Tracing the mutations of a minibinder for a lipocalin-like protein

A methionine offers a flexible, greasy side chain among the charged and aromatic residues on the strands of this site. The target is a lipocalin-like domain-containing protein from Aquiflexum, and the binder is a helical miniprotein of 71 residues. All structures here are predicted, and every binding verdict is computed from them, not measured.

Target sequence: MDFVLIGYGINIKKNSVFWALGLVVSVSLLSCGQKEKNPLLGNWYAFEQDSTYYELYVNDTLIVLNNDNIGPIGYDYMIKENMLYISNDAGMERIWKMNEISDNYFIIEDRLESIKYYRLDLPIDFFLSIQDSVSYAEFKMGFGSRFEDNTVIQ

Starting binder: NKGSGKPPRLEYYKALLDSLALQAMGASEETQAKFNELKDRFYEVQEEAETKQEAGDKMEDIVDEAEELLA

A model of the two together, with the target as the first chain:
């Protein structure tokens, strides 16, 4: 049983392994079956002129933000009217205004910044990939390739 | 500046602080108290900074202190 070892301490400054394991447990407990009323479902990316690259993986109950330096980090979230509320057990609660929402992108903003996320079509579901070490290693390699070749892919 | 990639988005620092907060949950009570002071300062930056650049600079400093605290 080695998939915990693969998530532990790999290529990040933070202890993402506990986050990833906690993420899986939390997702299983909340629910499934919501469709079409949640416009954020699916995968998204932001790569902007600030040279940082983020992916978001959104299911019924969680938003996972993934970045090369930080690694994946999960948030509980709620959408109410045009506001997005995100939090986790230890982190800061954040509130974003959702300015534009479409099938292909969405924009969130607060007082100081605005972020545009574009739809990302992934062959592998992140939430399935964390169930075993081989799948997760393959997912991480795909992330690395997208991060390194982002200008070519777009 | 660093080309088009000036300071990372503020969201980067927020996410990094959130990741450090999860790490701090496993630390001593003294370390957690110090981390909470840094988190309070981070909230103050969000409320008080007049520009994204000012916020980014201060957030970077706070995150650096938090990383050192938890190292």
């Amino acid at each position: 049983m080695d998939f915990v070892l693969i998530g532990y301490g790999i290529n990040i400054k933070k202890n993402s392994v506990f986050w990833a394991l906690g993420l899986v447990v939390s997702v299983s407990l909340l629910s499934c079956g919501q469709k079409e009323k949640n416009p954020l479902l699916g995968n998204w990316y932001a790569f902007e002129q600030d040279s940082t690259y983020y992916e978001l993986y959104v299911n019924d109950t969680l938003i996972v933000l993934n970045n090369d330096n930080i690694g994946p980090i999960g948030y509980d979230y709620m959408i109410k009217e045009n506001m997005l509320y995100i939090s986790n057990d230890a982190g800061m609660e954040r509130i974003w205004k959702m300015n534009e929402i479409s099938d292909n992108y969405f924009i969130i903003e607060d007082r100081l910044e605005s972020i545009k996320y574009y739809r990302l079509d992934l062959p592998i579901d992140f939430f399935l990939s964390i169930q075993d070490s081989v799948s997760y290693a393959e997912f991480k390699m795909g992330f690395g390739s997208r991060f390194e070749d982002n200008t070519v892919i777009q | 500046n660093k080309g088009s990639g000036k300071p990372p988005r503020l969201e980067y620092y927020k996410a990094l602080l959130d990741s450090l907060a999860l790490q701090a949950m496993g630390a001593s009570e003294e370390t957690q108290a110090k981390f909470n002071e840094l988190k309070d300062r981070f909230y103050e930056v969000q409320e008080e900074a007049e520009t994204k650049q000012e916020a980014g600079d201060k957030m970077e400093d706070i995150v650096d202190e938090a990383e050192e605290l938890l190292a």

Each variant is made from, and compared with, the parent sequence, meaning the best design so far. Mutations are always in the binder.

Is L22F/Q46D predicted to improve binding over the parent sequence?

Result: No, predicted binding declines sharply, and the complex cannot be modelled reliably. In the parent, L22 on helix 1 rests against target A90, while Q46 on helix 2 makes a backbone hydrogen bond to target R111. The bulkier ring, the new charge or both could be responsible.

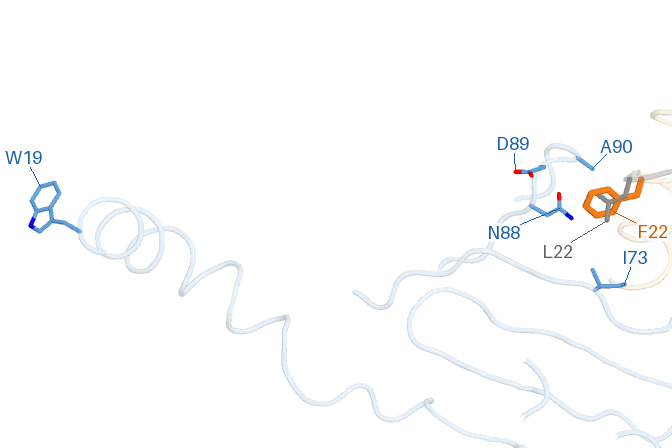
L22F near target I73, N88, D89 and A90, with the old side chain gray, the new one orange and target residues blue. The close-ups each come from a single predicted structure, whose polar contacts are dashed; some don't hold up in repeat predictions, and the text doesn't count them.

Would you expect Y12I to loosen the binder's hold?

Result: Yes, the predicted hold loosens greatly, leaving no trustworthy pose. Y12 on helix 1 lies against target Y54, N69 and I70 and hydrogen bonds to N69. Isoleucine probably lacks the reach and polar tip for that job.

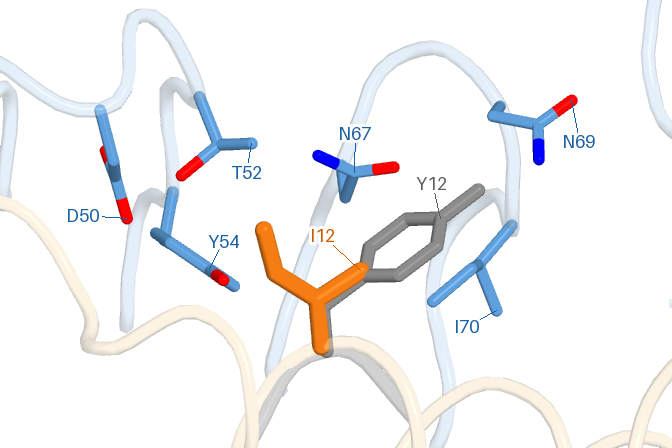
Y12I laid onto the parent's pose, near target Y54, N69 and I70.

Does the L22P variant bind better or worse in the prediction?

Result: Much worse; predicted binding drops and the placement becomes uncertain. Proline lacks the backbone NH that a helix needs, so it may distort helix 1 as well as give up leucine's contact with target A90.

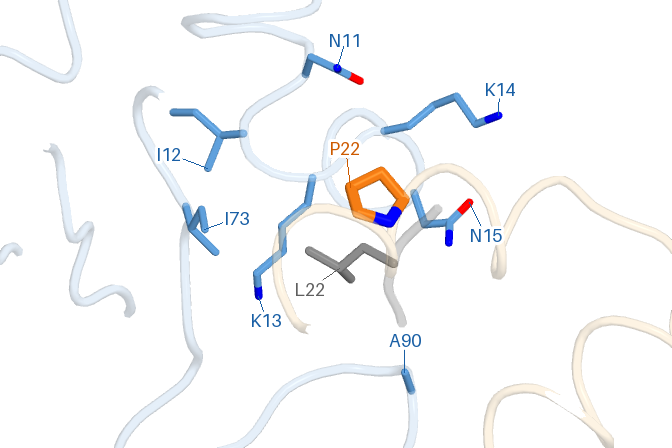
L22P with target residues including I73 and A90.

Does L16A improve predicted binding?

Result: No, predicted binding is on a par. Alanine still touches target I70 from helix 1, as leucine does, suggesting that the longer side chain adds little.

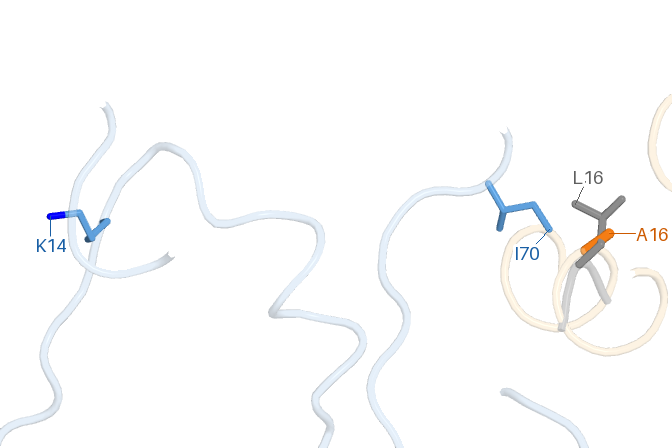
L16A near target K14 and I70.

Would you expect R9L to weaken the grip?

Result: No, the predicted grip tightens, and this variant becomes the parent sequence. R9, in the loop before helix 1, forms a salt bridge with target E48 and hydrogen bonds to target D50 and S114. Leucine gives these up, keeps the packing on target E48, Y54 and I115, and adds target F47. A compact hydrophobic group may suit this partly nonpolar patch better than a charge that is costly to bury.

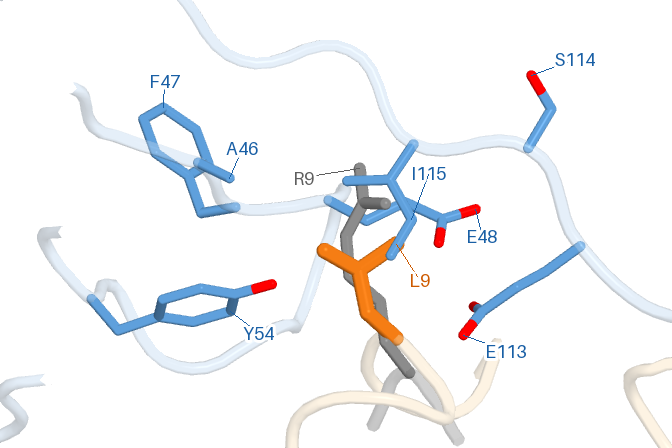
R9L among target F47, E48, Y54 and I115.

Is P8E/Y43T predicted to bind better or worse?

Result: Much worse; computed binding falls, with no dependable pose. The parent's loop residue P8 touches target S51, and its Y43 on helix 2 lies against target M92. Losing proline's rigidity or tyrosine's broad ring could each matter, and this pair cannot separate them.

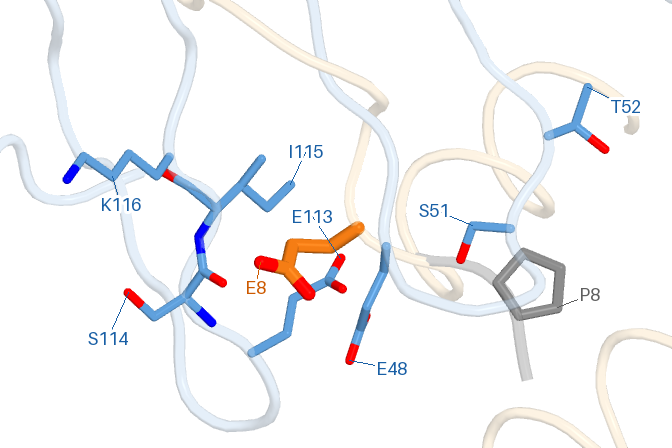
P8E laid onto the parent's pose, near target E48, S51 and T52.

Does E48Y give better predicted binding than the parent?

Result: No, predicted binding declines. Binder position 48, on helix 2, only grazes target R111 with either side chain. Farther away, binder L22 loses contact with target I73, but the local contacts do not explain the decline.

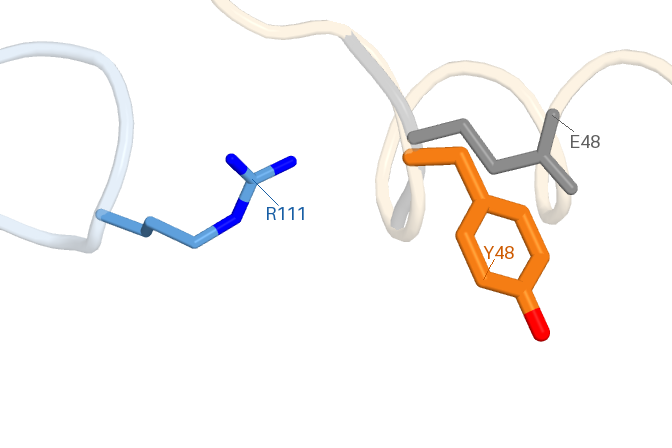
Binder mutation E48Y beside target R111.

Would you expect A21M/E48S to loosen the hold?

Result: No, the modelled hold is about the same. Methionine on helix 1 touches target A90 just as alanine does, and serine remains at the fringe of target R111. Both appear tolerated, at least together.

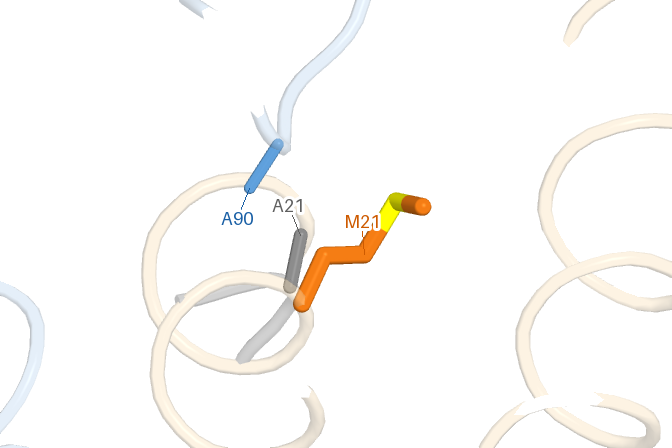
A21M beside target A90, with the old binder laid onto the new pose.

Is the D18Y variant predicted to bind better or worse?

Result: Much worse; predicted binding drops steeply. D18 on helix 1 forms a salt bridge with target R94 and hydrogen bonds to target Y75 and the backbone of M92. Tyrosine packs against all three but makes none of those bonds, so a small carboxylate seems far better suited here than a ring.

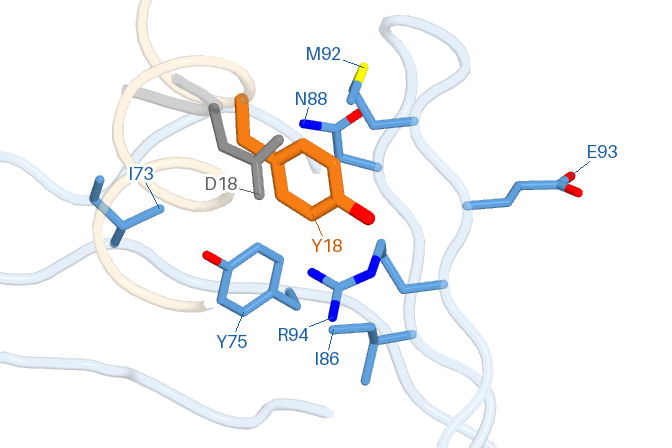
D18Y among target Y75, M92 and R94.

Does E11N/A15H improve predicted binding?

Result: Yes, predicted binding improves greatly, and both mutations, on helix 1, enter the parent sequence. A15 touches only target L65, whereas histidine packs on target L65, N66, N67, I70 and I73 and hydrogen bonds to the backbone of L65 and G71. N11 gives up glutamate's salt bridge with target R94 but stays against target Y54 and I115, and the backbone of binder residues 10 to 12 now bonds to target E48. Histidine's mix of ring packing and polar bonding is a plausible cause, though neither mutation is tested alone.

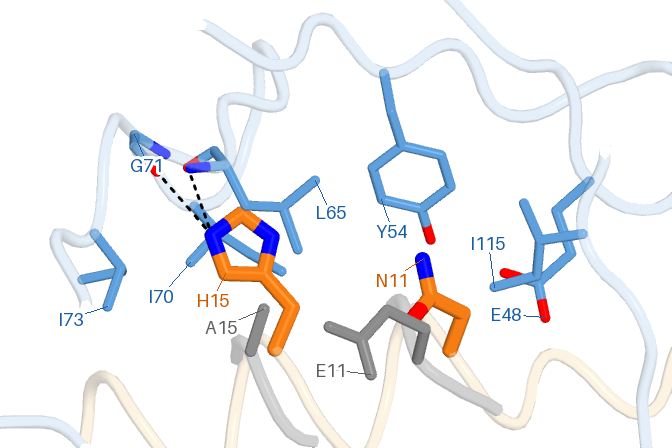
E11N/A15H near target E48, Y54, L65, I70, G71 and I73.

Would you expect N11M to weaken the hold?

Result: No, the predicted hold is essentially unchanged. Methionine retains the backbone bond to target E48 and the packing on target Y54 and I115, and adds target Y117 and a backbone bond to target E113. Binder L10 meanwhile loses its bond to target E48. Asparagine's amide therefore seems dispensable.

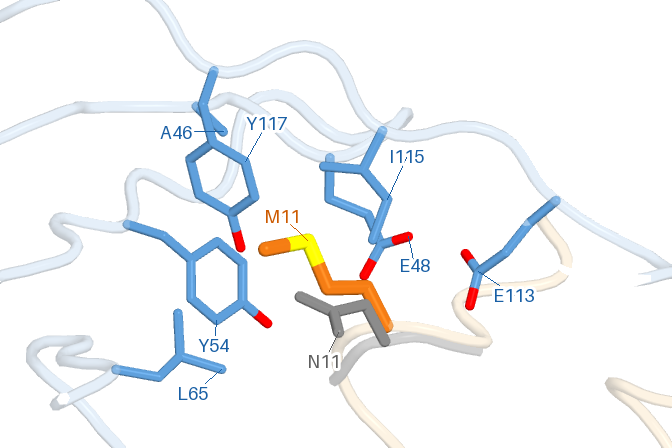
N11M near target E48, Y54, I115 and Y117.

Is the E48R variant predicted to bind better or worse?

Result: Much worse; modelled binding falls. Arginine, like the glutamate it replaces, hardly meets target R111, while distant binder L10 and N11 lose their backbone bonds to target E48. Repulsion from target R111 is conceivable, but such marginal contact does not explain so large a drop.

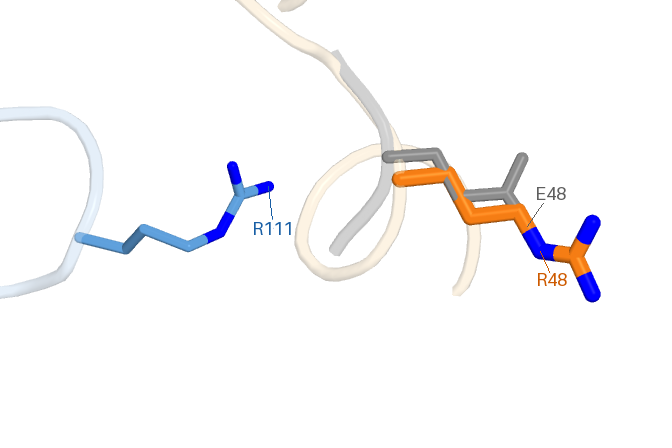
Binder mutation E48R beside target R111.

Does A21L/T51L improve predicted binding?

Result: No, predicted binding declines sharply, and no convincing pose emerges. The parent's A21 sits against target M92, while its loop residue T51 only brushes target L112. Since methionine at 21 is tolerated in an earlier pair, bulk alone is a weak explanation, and either mutation could be at fault.

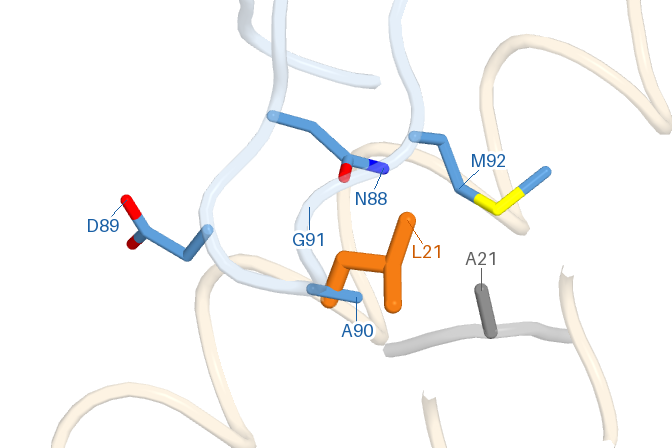
A21L laid onto the parent's pose, near target A90, G91 and M92.

Would you expect E47K to loosen the hold?

Result: No, the computed hold stays level. This helix 2 position hydrogen bonds to target R111 through its backbone both before and after, which probably explains why reversing the charge matters little.

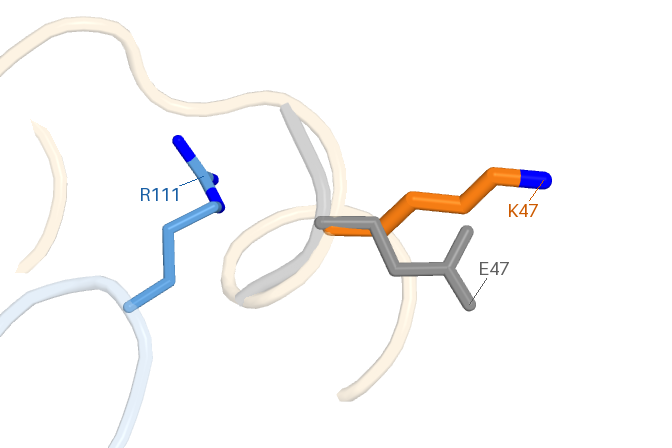
E47K beside target R111.

Is K14W/L16M predicted to bind better or worse?

Result: Worse; predicted binding drops. K14 on helix 1 forms salt bridges with target D110 and E113, which tryptophan forfeits while packing on target M92 and R94. M16 keeps leucine's contact with target I70. The lost charge is the likelier cause, since position 16 accepts alanine, but the pair does not establish it.

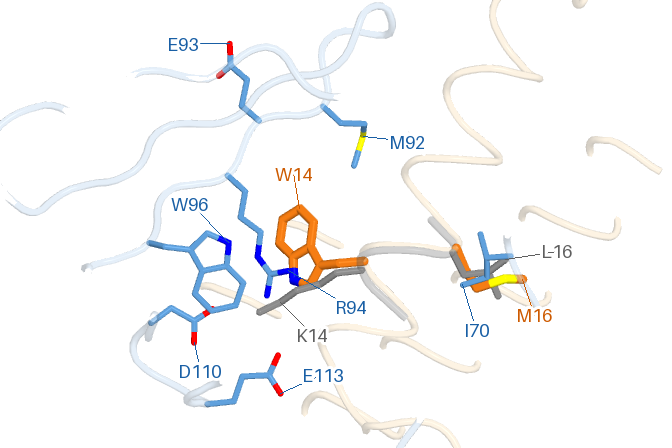
K14W/L16M near target I70, M92, R94, D110 and E113.

Does L10R/L17F improve predicted binding?

Result: No, predicted binding declines greatly, and the binder's position is left in doubt. On the parent's helix 1, L10 packs against target L112 and E113, and L17 against target M92. A charge at the first contact or a rigid ring at the second may fit poorly.

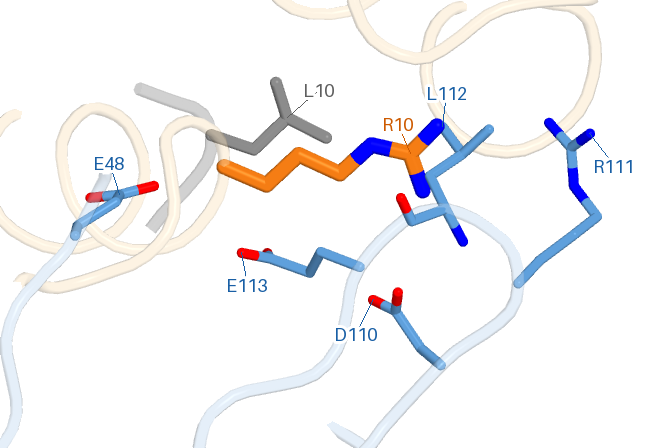
L10R laid onto the parent's pose, near target R111, L112 and E113.

The best design overall carries R9L/E11N/A15H. It is predicted to bind far better than the starting binder, and its interface is modelled with confidence.

Final binder: NKGSGKPPLLNYYKHLLDSLALQAMGASEETQAKFNELKDRFYEVQEEAETKQEAGDKMEDIVDEAEELLA

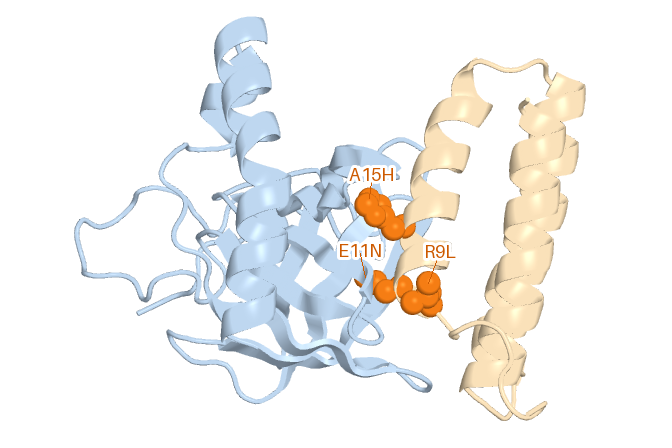
The final complex, with the target pale blue, the binder pale orange and side chains that differ from the start as orange spheres.

For this target, the predictions favor an interface carried by helix 1 and the loop before it. The clearest preferences are leucine over arginine at binder position 9, tyrosine at 12 beside target N69 and I70, and aspartate at 18 facing target Y75 and R94. Paired mutations also support histidine at 15, bonding to the backbone of target L65 and G71, and lysine at 14, meeting target D110 and E113. More tentatively, they favor keeping binder P8, L10, L17, L22 and Y43, with L17 and Y43 covering target M92.

Binder positions 11, 16 and 47 allow some latitude. The predictions argue against isoleucine at 12, proline at 22, and exchanging the charges at 14 or 18 for aromatic rings. They also disfavor tyrosine or arginine at binder position 48, even though it lies at the very edge of the interface.